The target was a cold-shock DNA-binding domain protein from Pediococcus, a member of a family known for binding single-stranded nucleic acids.

Target sequence: MGNLETGTVTSFDKTKGYGFIELDNGEKAFVHYSAVQSDDFKTLDENEVVQLMVAEGPKGLVAVKVFRKGEQD

Starting design, a nanobody of 118 residues: EVQLQASGGGLVQPGGSLRLSCAASGITDSIIGMSWYRQAPGKQREVVATIPLFGLKRYQDSVEGRFTISRDMAKNTVYLQMNSLKPEDTAVYFCNADLWGGESREYWGQGTQVTVSS

Here is the predicted structure of the unmutated complex.
């Protein structure tokens, strides 16, 4: 596992299942709902603070794993 | 100038099929997702299918198994294959694109009418 970053969900369309997370350094990462680490419904809320692992993708930073507050493991 | 041109609508009997196309031109930023919406008379516009840049396609429950969204990256074109059409699928269908170039921007195509009637 790589290092965890902290970020804030700046947008997430629950119907389309994707959006963006802004890292503390101001960079933005694309997030798809499948990256959300949850046993329940995979979603995110706008302005939610999360921990995430990012990778450099072809079009910029991509969230590869996202951990919601209260989804600690 | 970003333009989305939707086509492929028409009149079809129940159980029939149609294939919608949406060609994007004037793209200067990355397309991060494309979607098909529909709006029936007197109803709110709703997402029917979405294909993101990364990750899984998504479908409205009422069309899953009958509709397929696909994409031709070389042509900047998204398709909606609609099979087993029902009268309740009658609507104006719109394509939609989300672009990212420092800010998120959303673009809409002109609607194409789909009518399913016996």
């Amino acid at each position: 596992m790589g290092n965890l970053e902290t970020g804030t969900v700046t947008s997430f369309d629950k119907t389309k299942g994707y959006g963006f997370i802004e890292l503390d350094n101001g960079e933005k990462a694309f997030v798809h709902y499948s990256a959300v680490q949850s046993d329940d419904f995979k979603t995110l809320d706008e302005n939610e603070v999360v921990q995430l692992m990012v990778a450099e993708g072809p079009k910029g930073l991509v969230a590869v794993k996202v951990f919601r507050k209260g989804e600690q493991d | 100038e970003v333009q989305l041109q939707a086509s492929g609508g028409g009149l079809v009997q129940p159980g029939g099929s149609l294939r919608l196309s949406c060609a994007a031109s004037g793209i200067t930023d990355s397309i991060i997702g494309m979607s098909w919406y529909r709006q029936a008379p007197g109803k709110q516009r709703e997402v029917v299918a979405t294909i993101p840049l990364f990750g899984l396609k998504r479908y409205q429950d009422s069309v899953e198994g009958r509709f397929t969204i696909s994409r031709d990256m070389a042509k900047n074109t998204v398709y909606l294959q609609m099979n087993s059409l029902k009268p309740e699928d009658t609507a104006v269908y719109f394509c939609n694109a989300d672009l990212w170039g420092g800010e998120s921007r959303e673009y809409w195509g002109q609607g194409t009418q789909v009518t399913v009637s016996s």

The site lay across a β-sheet face of the target carrying Tyr18, Phe20, Lys28, Phe30, His32 and Val62. It was bordered by loop residues Lys14 to Lys16 and Gly57 to Gly60, and by a helical stretch containing Tyr33 and Ser34.

All structures and binding effects described here were model predictions, and experiments might show otherwise. Each variant was built on, and compared with, the best design available at the time, termed the incumbent. Residues were numbered sequentially along each chain, not by an antibody scheme.

## Variant 1: I32V+W100Y

The I32V+W100Y variant was predicted to associate with the target about as readily as the starting design, which remained the incumbent. The mutations shortened an aliphatic side chain in the binder's CDR1 and placed a smaller aromatic one in CDR3. Neither design could be positioned reliably on the target, so their contacts could not be compared.

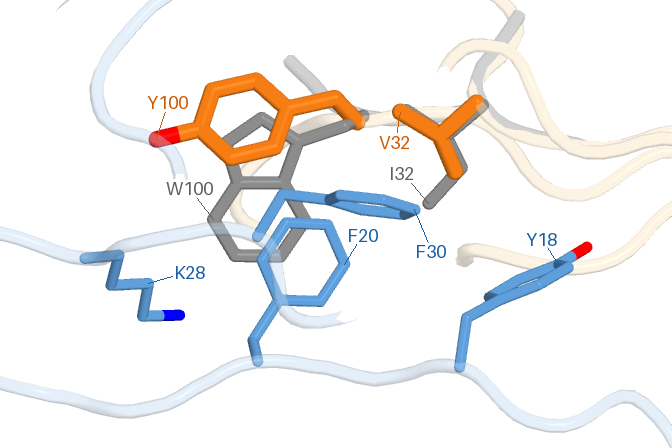
I32V+W100Y with target Tyr18, Phe20, Lys28 and Phe30, showing old side chains in gray, new ones in orange and target residues in blue. Only one of the repeated predictions is pictured each time, with dashes for its possible hydrogen bonds; some don't hold up in repeat predictions, and the text doesn't count them.

## Variant 2: G55N+L56I

With G55N+L56I in place, predicted binding fell, and the pair was discarded. Replacing a glycine and adding a β-branched neighbour may have restricted the backbone of the binder's CDR2, although there was no dependable model of the complex against which to check this.

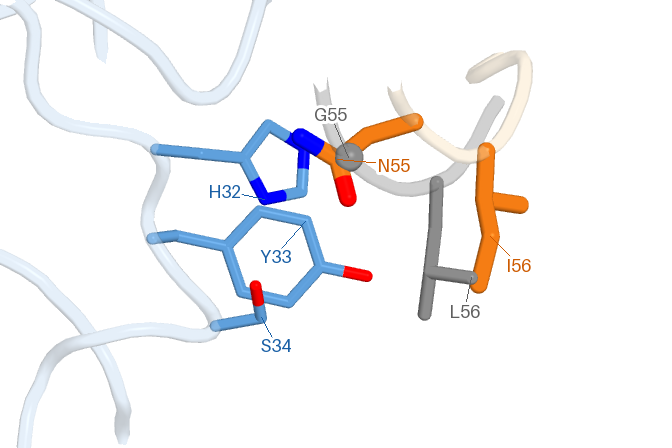
G55N+L56I with target His32, Tyr33 and Ser34.

## Variant 3: L56M+D98I

L56M+D98I was of interest because it impaired computed binding, leaving the incumbent unchanged. The binder received a more flexible side chain in CDR2 and exchanged a CDR3 carboxylate for a hydrocarbon. Its placement was uncertain before and after, so no particular contact explained the decline.

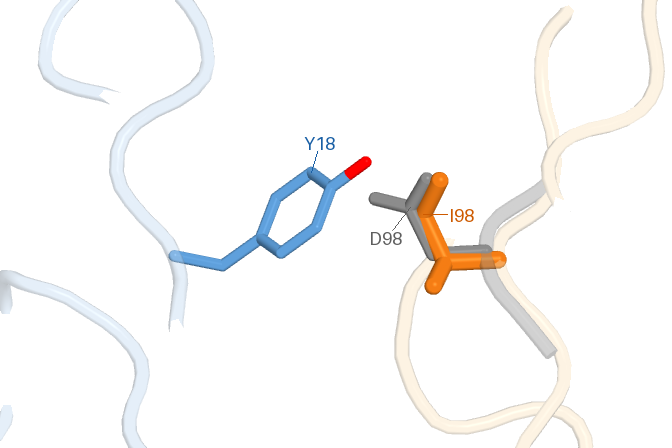
D98I with target Tyr18, the earlier binder superimposed on the variant's pose.

## Variant 4: M34I+D98N

Introducing M34I+D98N left the incumbent the better predicted binder, and neither mutation was kept. Alongside a branched residue in CDR1, the variant carried an amide of about the same size as binder Asp98. Loss of the charge was a possible cause, but the second mutation and the unresolved binding geometry left this open.

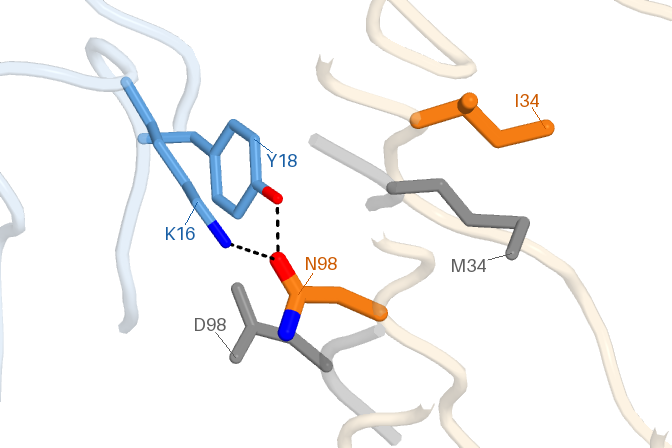
M34I+D98N with target Lys16 and Tyr18.

## Variant 5: I32L+D98E

Swapping in I32L+D98E gave a weaker predicted binder, which was set aside. Both mutations were conservative, moving a branch point in CDR1 and lengthening the CDR3 acid by one methylene. No contacts could be assigned, but retaining hydrophobicity and charge was evidently not enough.

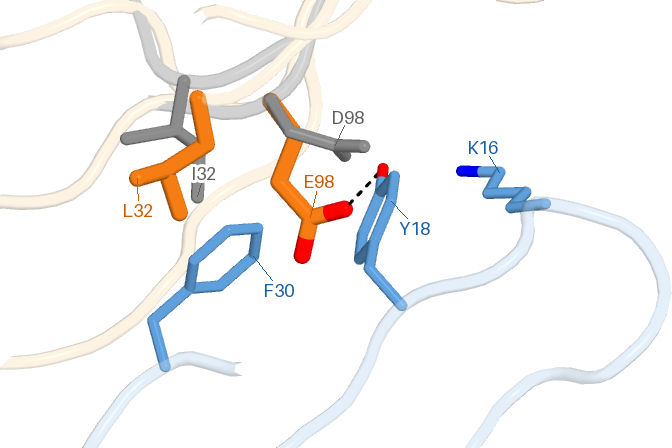
I32L+D98E with target Lys16, Tyr18 and Phe30, the earlier binder superimposed on the variant's pose.

## Variant 6: R58Q+D98E

The R58Q+D98E variant was expected to associate less readily than the incumbent and was not retained. Here the longer acid accompanied the loss of a positive charge in CDR2. Its recurrence in an unfavourable pair suggested that side-chain length mattered at binder position 98, though the models were too uncertain to show why.

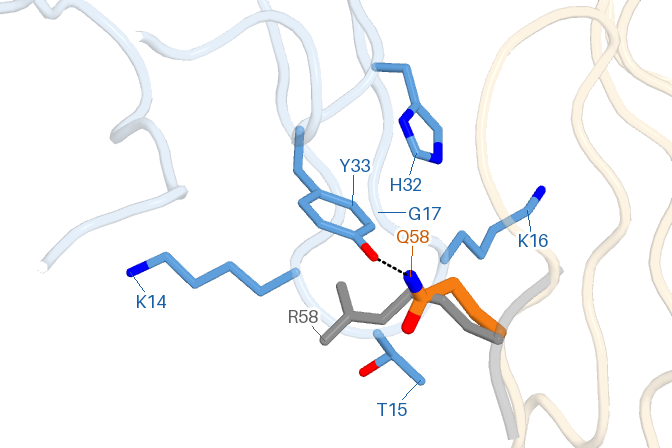
R58Q with target Lys14, Thr15, Lys16, Gly17, His32 and Tyr33.

## Variant 7: N96I+W100Y

Once N96I+W100Y was in place, modelled binding declined, and the starting design stayed the incumbent. Because W100Y had earlier belonged to a neutral pair, suspicion fell on the loss of the polar binder residue Asn96. This was an indirect inference, with no trustworthy interface to support it.

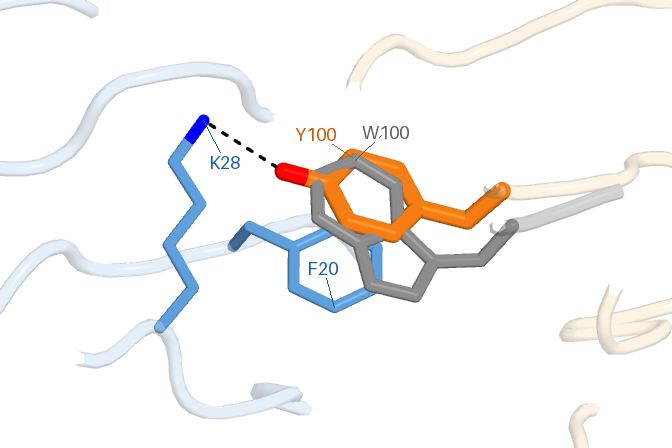
W100Y with target Phe20 and Lys28.

## Variant 8: F54Y+G102S

F54Y+G102S merited attention because it improved predicted binding, and the variant became the incumbent. The binder now adopted a credible orientation, in which its Tyr54 rested against target Phe30, Pro58 and Val62 and its Ser102 made a backbone hydrogen bond to target Lys28. Tyrosine retained a ring suited to that hydrophobic patch while adding a hydroxyl, and serine may have steadied CDR3 by replacing a flexible glycine. Their contributions were not separated.

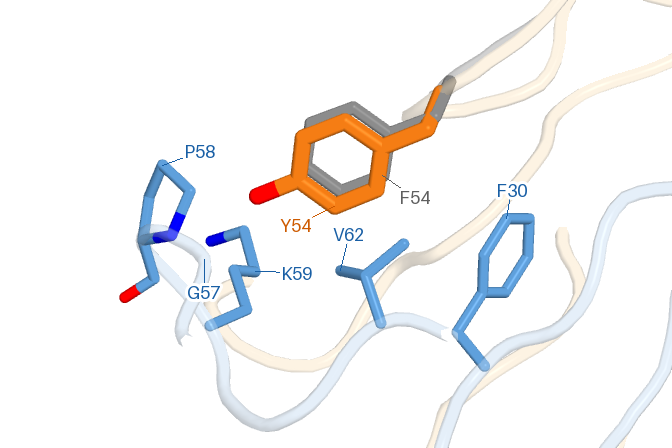
F54Y with target Phe30, Gly57, Pro58, Lys59 and Val62.

## Variant 9: K57T+R58K

When K57T+R58K was introduced, the incumbent was outperformed in predicted binding, and both mutations were carried forward. Binder Arg58 had hydrogen-bonded to the backbone of target Lys14 and lain against Tyr33. Lysine preserved both interactions, and also packed against target Thr15 and bonded to its backbone, perhaps because the compact amine fitted this loop better. Binder position 57 went from no persistent contact to merely grazing target Tyr33.

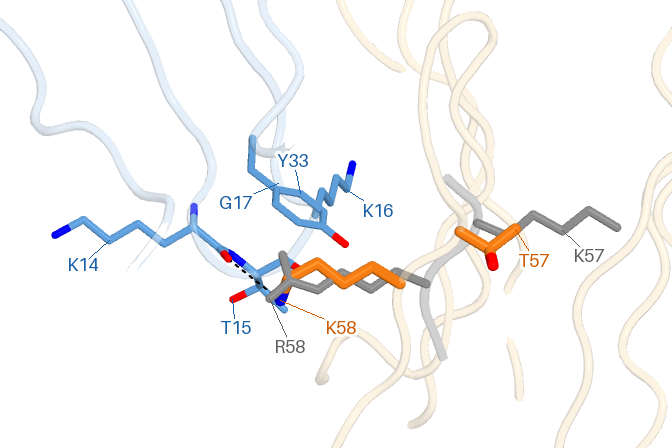
K57T+R58K with target Lys14, Thr15, Lys16, Gly17 and Tyr33.

## Variant 10: S30L+Y54S

Swapping in S30L+Y54S left a far weaker predicted binder, and the variant was rejected. Binder Ser30 had only brushed target Lys59, whereas Tyr54 had covered target Phe30, Pro58 and Val62. After mutation, no reliable binding geometry remained. Removal of the ring was the likelier cause, since serine could not span the same surface.

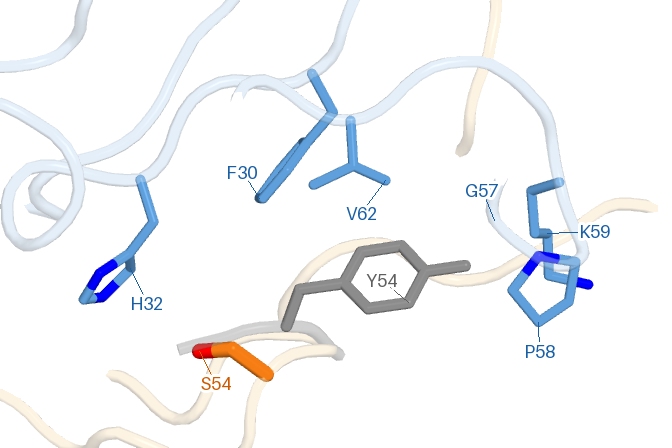
Y54S with target Phe30, His32, Gly57, Pro58, Lys59 and Val62, the variant superimposed on the earlier design's pose.

## Variant 11: Y54R+D98N

The Y54R+D98N variant was computed to associate less readily than the incumbent and was dropped. Of the tyrosine's packing partners, binder Arg54 kept only target Val62. Binder Asn98 retained the aspartate's packing and hydrogen bond with target Tyr18, but the salt bridge to target Lys16 became a hydrogen bond. Either loss could have contributed, and a new contact between binder Glu103 and target Ser11 did not compensate.

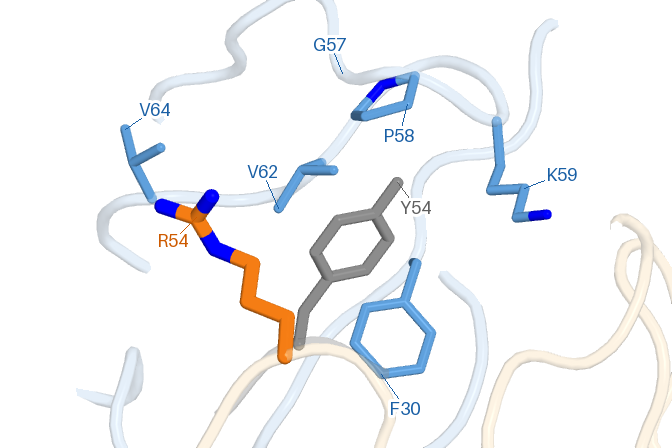
Y54R with target Phe30, Gly57, Pro58, Lys59, Val62 and Val64.

## Variant 12: D29S+L53G

With D29S+L53G in place, predicted binding fell, so the incumbent stood. Both positions had engaged target Lys59: the backbone hydrogen bond from binder Asp29 disappeared, and the packing of binder Leu53 dwindled to a marginal touch with glycine. Although binder Ser30 now leaned on that lysine, the hold on this target loop was probably looser.

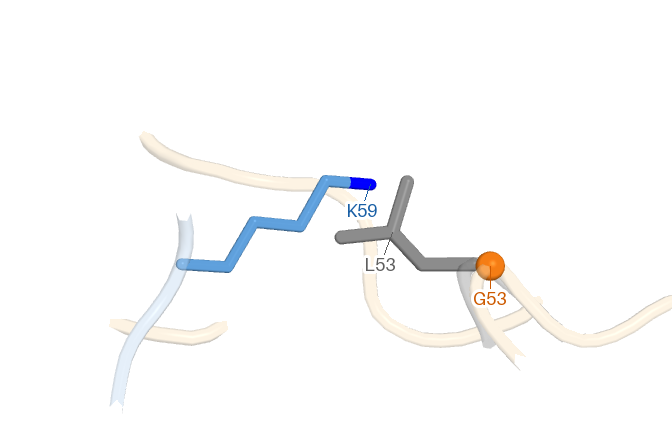
L53G with target Lys59.

## Variant 13: S35N+Y54F

S35N+Y54F was notable because it severely impaired modelled binding, and it was not adopted. Binder Ser35 had lightly touched target Lys16, and Tyr54 had sat on target Phe30, Pro58 and Val62, but the variant could not be placed with confidence. Since phenylalanine preserved the ring, the result suggested a role for the hydroxyl, although crowding by the larger Asn35 was also possible.

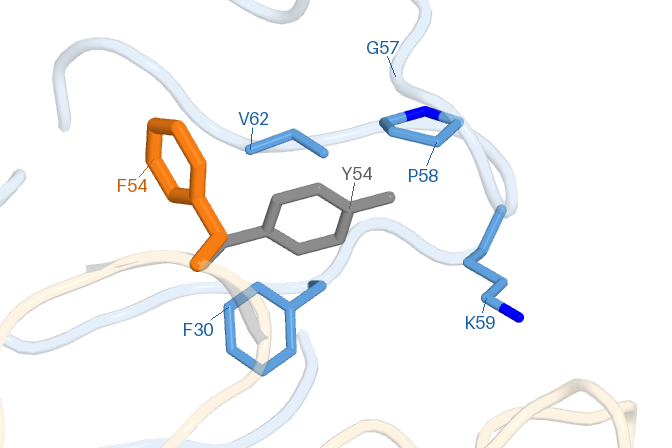
Y54F with target Phe30, Gly57, Pro58, Lys59 and Val62.

## Variant 14: P52A+W100E

On introduction of P52A+W100E, the incumbent was far outperformed in predicted binding and was replaced. Binder Trp100 had packed against target Phe20, Phe30, Lys59 and Gly60, whereas Glu100 formed a salt bridge with target Lys28. Binder Ala52 kept the proline's contact with target Tyr18 but not that with His32.

The interface also shifted elsewhere. Binder Leu53 settled on target Phe30, and binder Glu106 formed a salt bridge with target Lys16. Hydrogen bonds from binder Asp29, Tyr37 and Leu56 to target Lys59, Lys16 and His32, respectively, were lost. Better charge complementarity plausibly outweighed these losses and that of the indole packing, though removing the proline may also have helped CDR2 adjust.

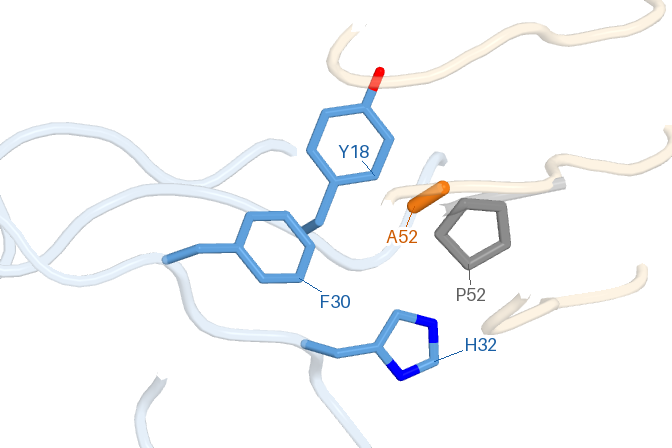
P52A with target Tyr18, Phe30 and His32.

## Variant 15: D29F+G33A

Swapping in D29F+G33A gave a binder predicted to be about equally good, and the incumbent was retained. Binder position 29 made no lasting contact with either side chain, while Ala33 packed against target Tyr18, which glycine had scarcely reached. Binder Tyr37 and Lys58 gained interactions with target Lys16, and Tyr54 a hydrogen bond to the backbone of target Gly60, but binder Ile32 left target Phe30. These changes appeared to offset one another.

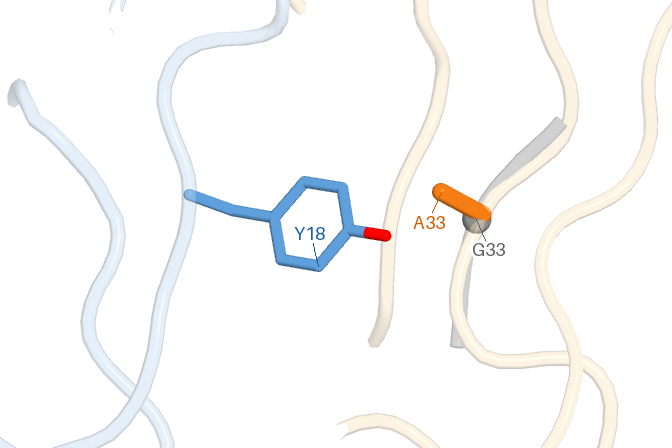
G33A with target Tyr18.

## Variant 16: T50W+L56T

The T50W+L56T variant was predicted to associate far less readily than the incumbent and was discarded. Binder Thr50 had fitted against target Lys16 and Tyr18, and binder Leu56 against target His32, but the variant had no well-defined orientation. Tryptophan may have been too bulky for the first site, while threonine offered less hydrophobic surface at the second.

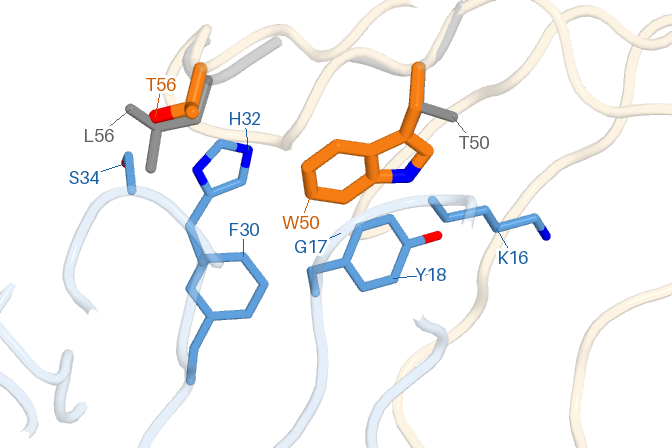
T50W+L56T with target Lys16, Gly17, Tyr18, Phe30, His32 and Ser34, the variant superimposed on the earlier design's pose.

## Variant 17: A52M+Y54F

With A52M+Y54F in place, computed binding fell steeply, and neither mutation was kept. In the incumbent, binder Ala52 abutted target Tyr18, while Tyr54 packed against target Pro58, Lys59 and Val62 and hydrogen-bonded to the Lys59 backbone. The variant's contacts could not be resolved. A second large loss involving Y54F strengthened the case for the hydroxyl, but methionine might equally have overfilled the alanine's space.

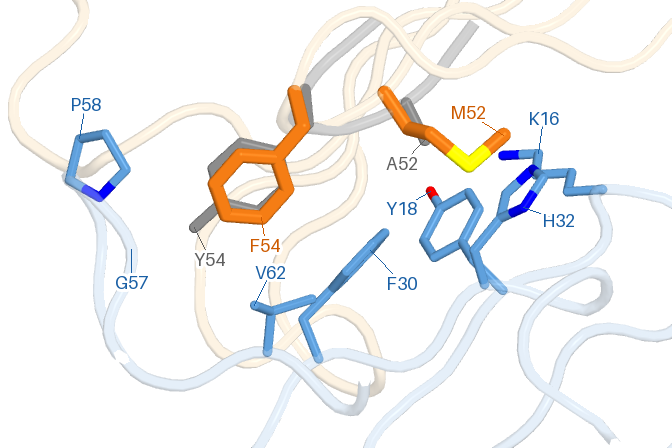
A52M+Y54F with target Lys16, Tyr18, Phe30, His32, Gly57, Pro58 and Val62.

## Variant 18: L56F+K58R

L56F+K58R was instructive because it weakened predicted binding, leaving the incumbent in place. Binder Phe56 kept the leucine's contact with target His32 and also reached Phe30. Binder Arg58, like the lysine, lay against target Gly17 and Tyr33, and added a hydrogen bond to the target's Lys14 backbone. Binder Tyr54 gained another to the backbone of target Gly60. These added contacts did not explain the decline.

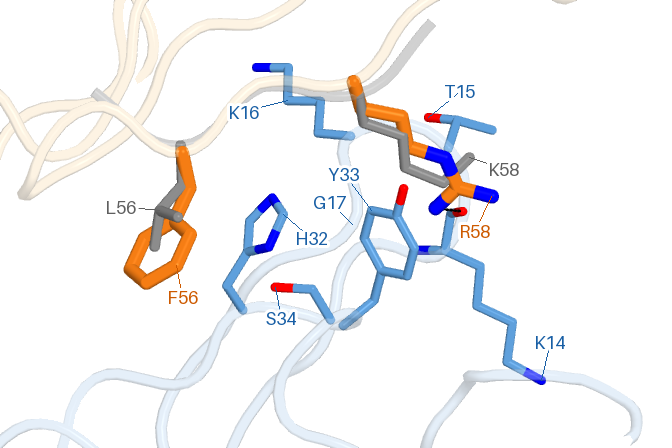
L56F+K58R with target Lys14, Thr15, Lys16, Gly17, His32, Tyr33 and Ser34.

## The resulting design

The best design was variant 14, which carried P52A+F54Y+K57T+R58K+W100E+G102S. It was predicted to bind far better than the starting nanobody, and its interface was modelled with moderate confidence.

Final sequence: EVQLQASGGGLVQPGGSLRLSCAASGITDSIIGMSWYRQAPGKQREVVATIALYGLTKYQDSVEGRFTISRDMAKNTVYLQMNSLKPEDTAVYFCNADLEGSESREYWGQGTQVTVSS

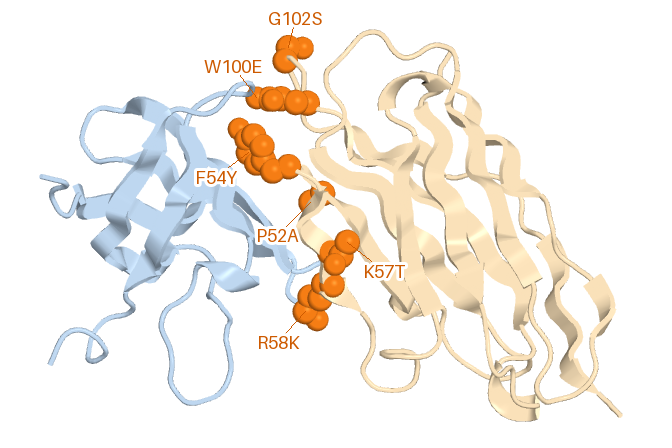
The whole final complex, with the target in pale blue, the binder in pale orange and side chains that differ from the start as orange spheres.

The predictions favoured a binder that covered the target's aromatic face and met its lysines with acids, although paired mutations made each positional preference an inference. In CDR3, binder Asp98 and Glu106 formed salt bridges with target Lys16, supported by a hydrogen bond from Asn96, and binder Glu100 paired with target Lys28. Aliphatic side chains at binder positions 32, 53 and 56 covered target Tyr18, Phe20, Phe30 and His32, with small residues at binder positions 50 and 52 against Tyr18. Tyrosine was favoured at binder position 54, where it offered both packing and a hydrogen bond to the target loop around Lys59, and lysine appeared preferable to arginine at binder position 58.

The changes to avoid, according to these predictions, were replacing binder Tyr54 or Asp98, even conservatively, adding bulk at positions 35, 50 or 52, and removing the side chain at position 53. Extra contacts alone did not ensure better predicted binding. The favoured combination was compact packing on the target's rings, a tyrosine beside them and carboxylates facing its Lys16 and Lys28.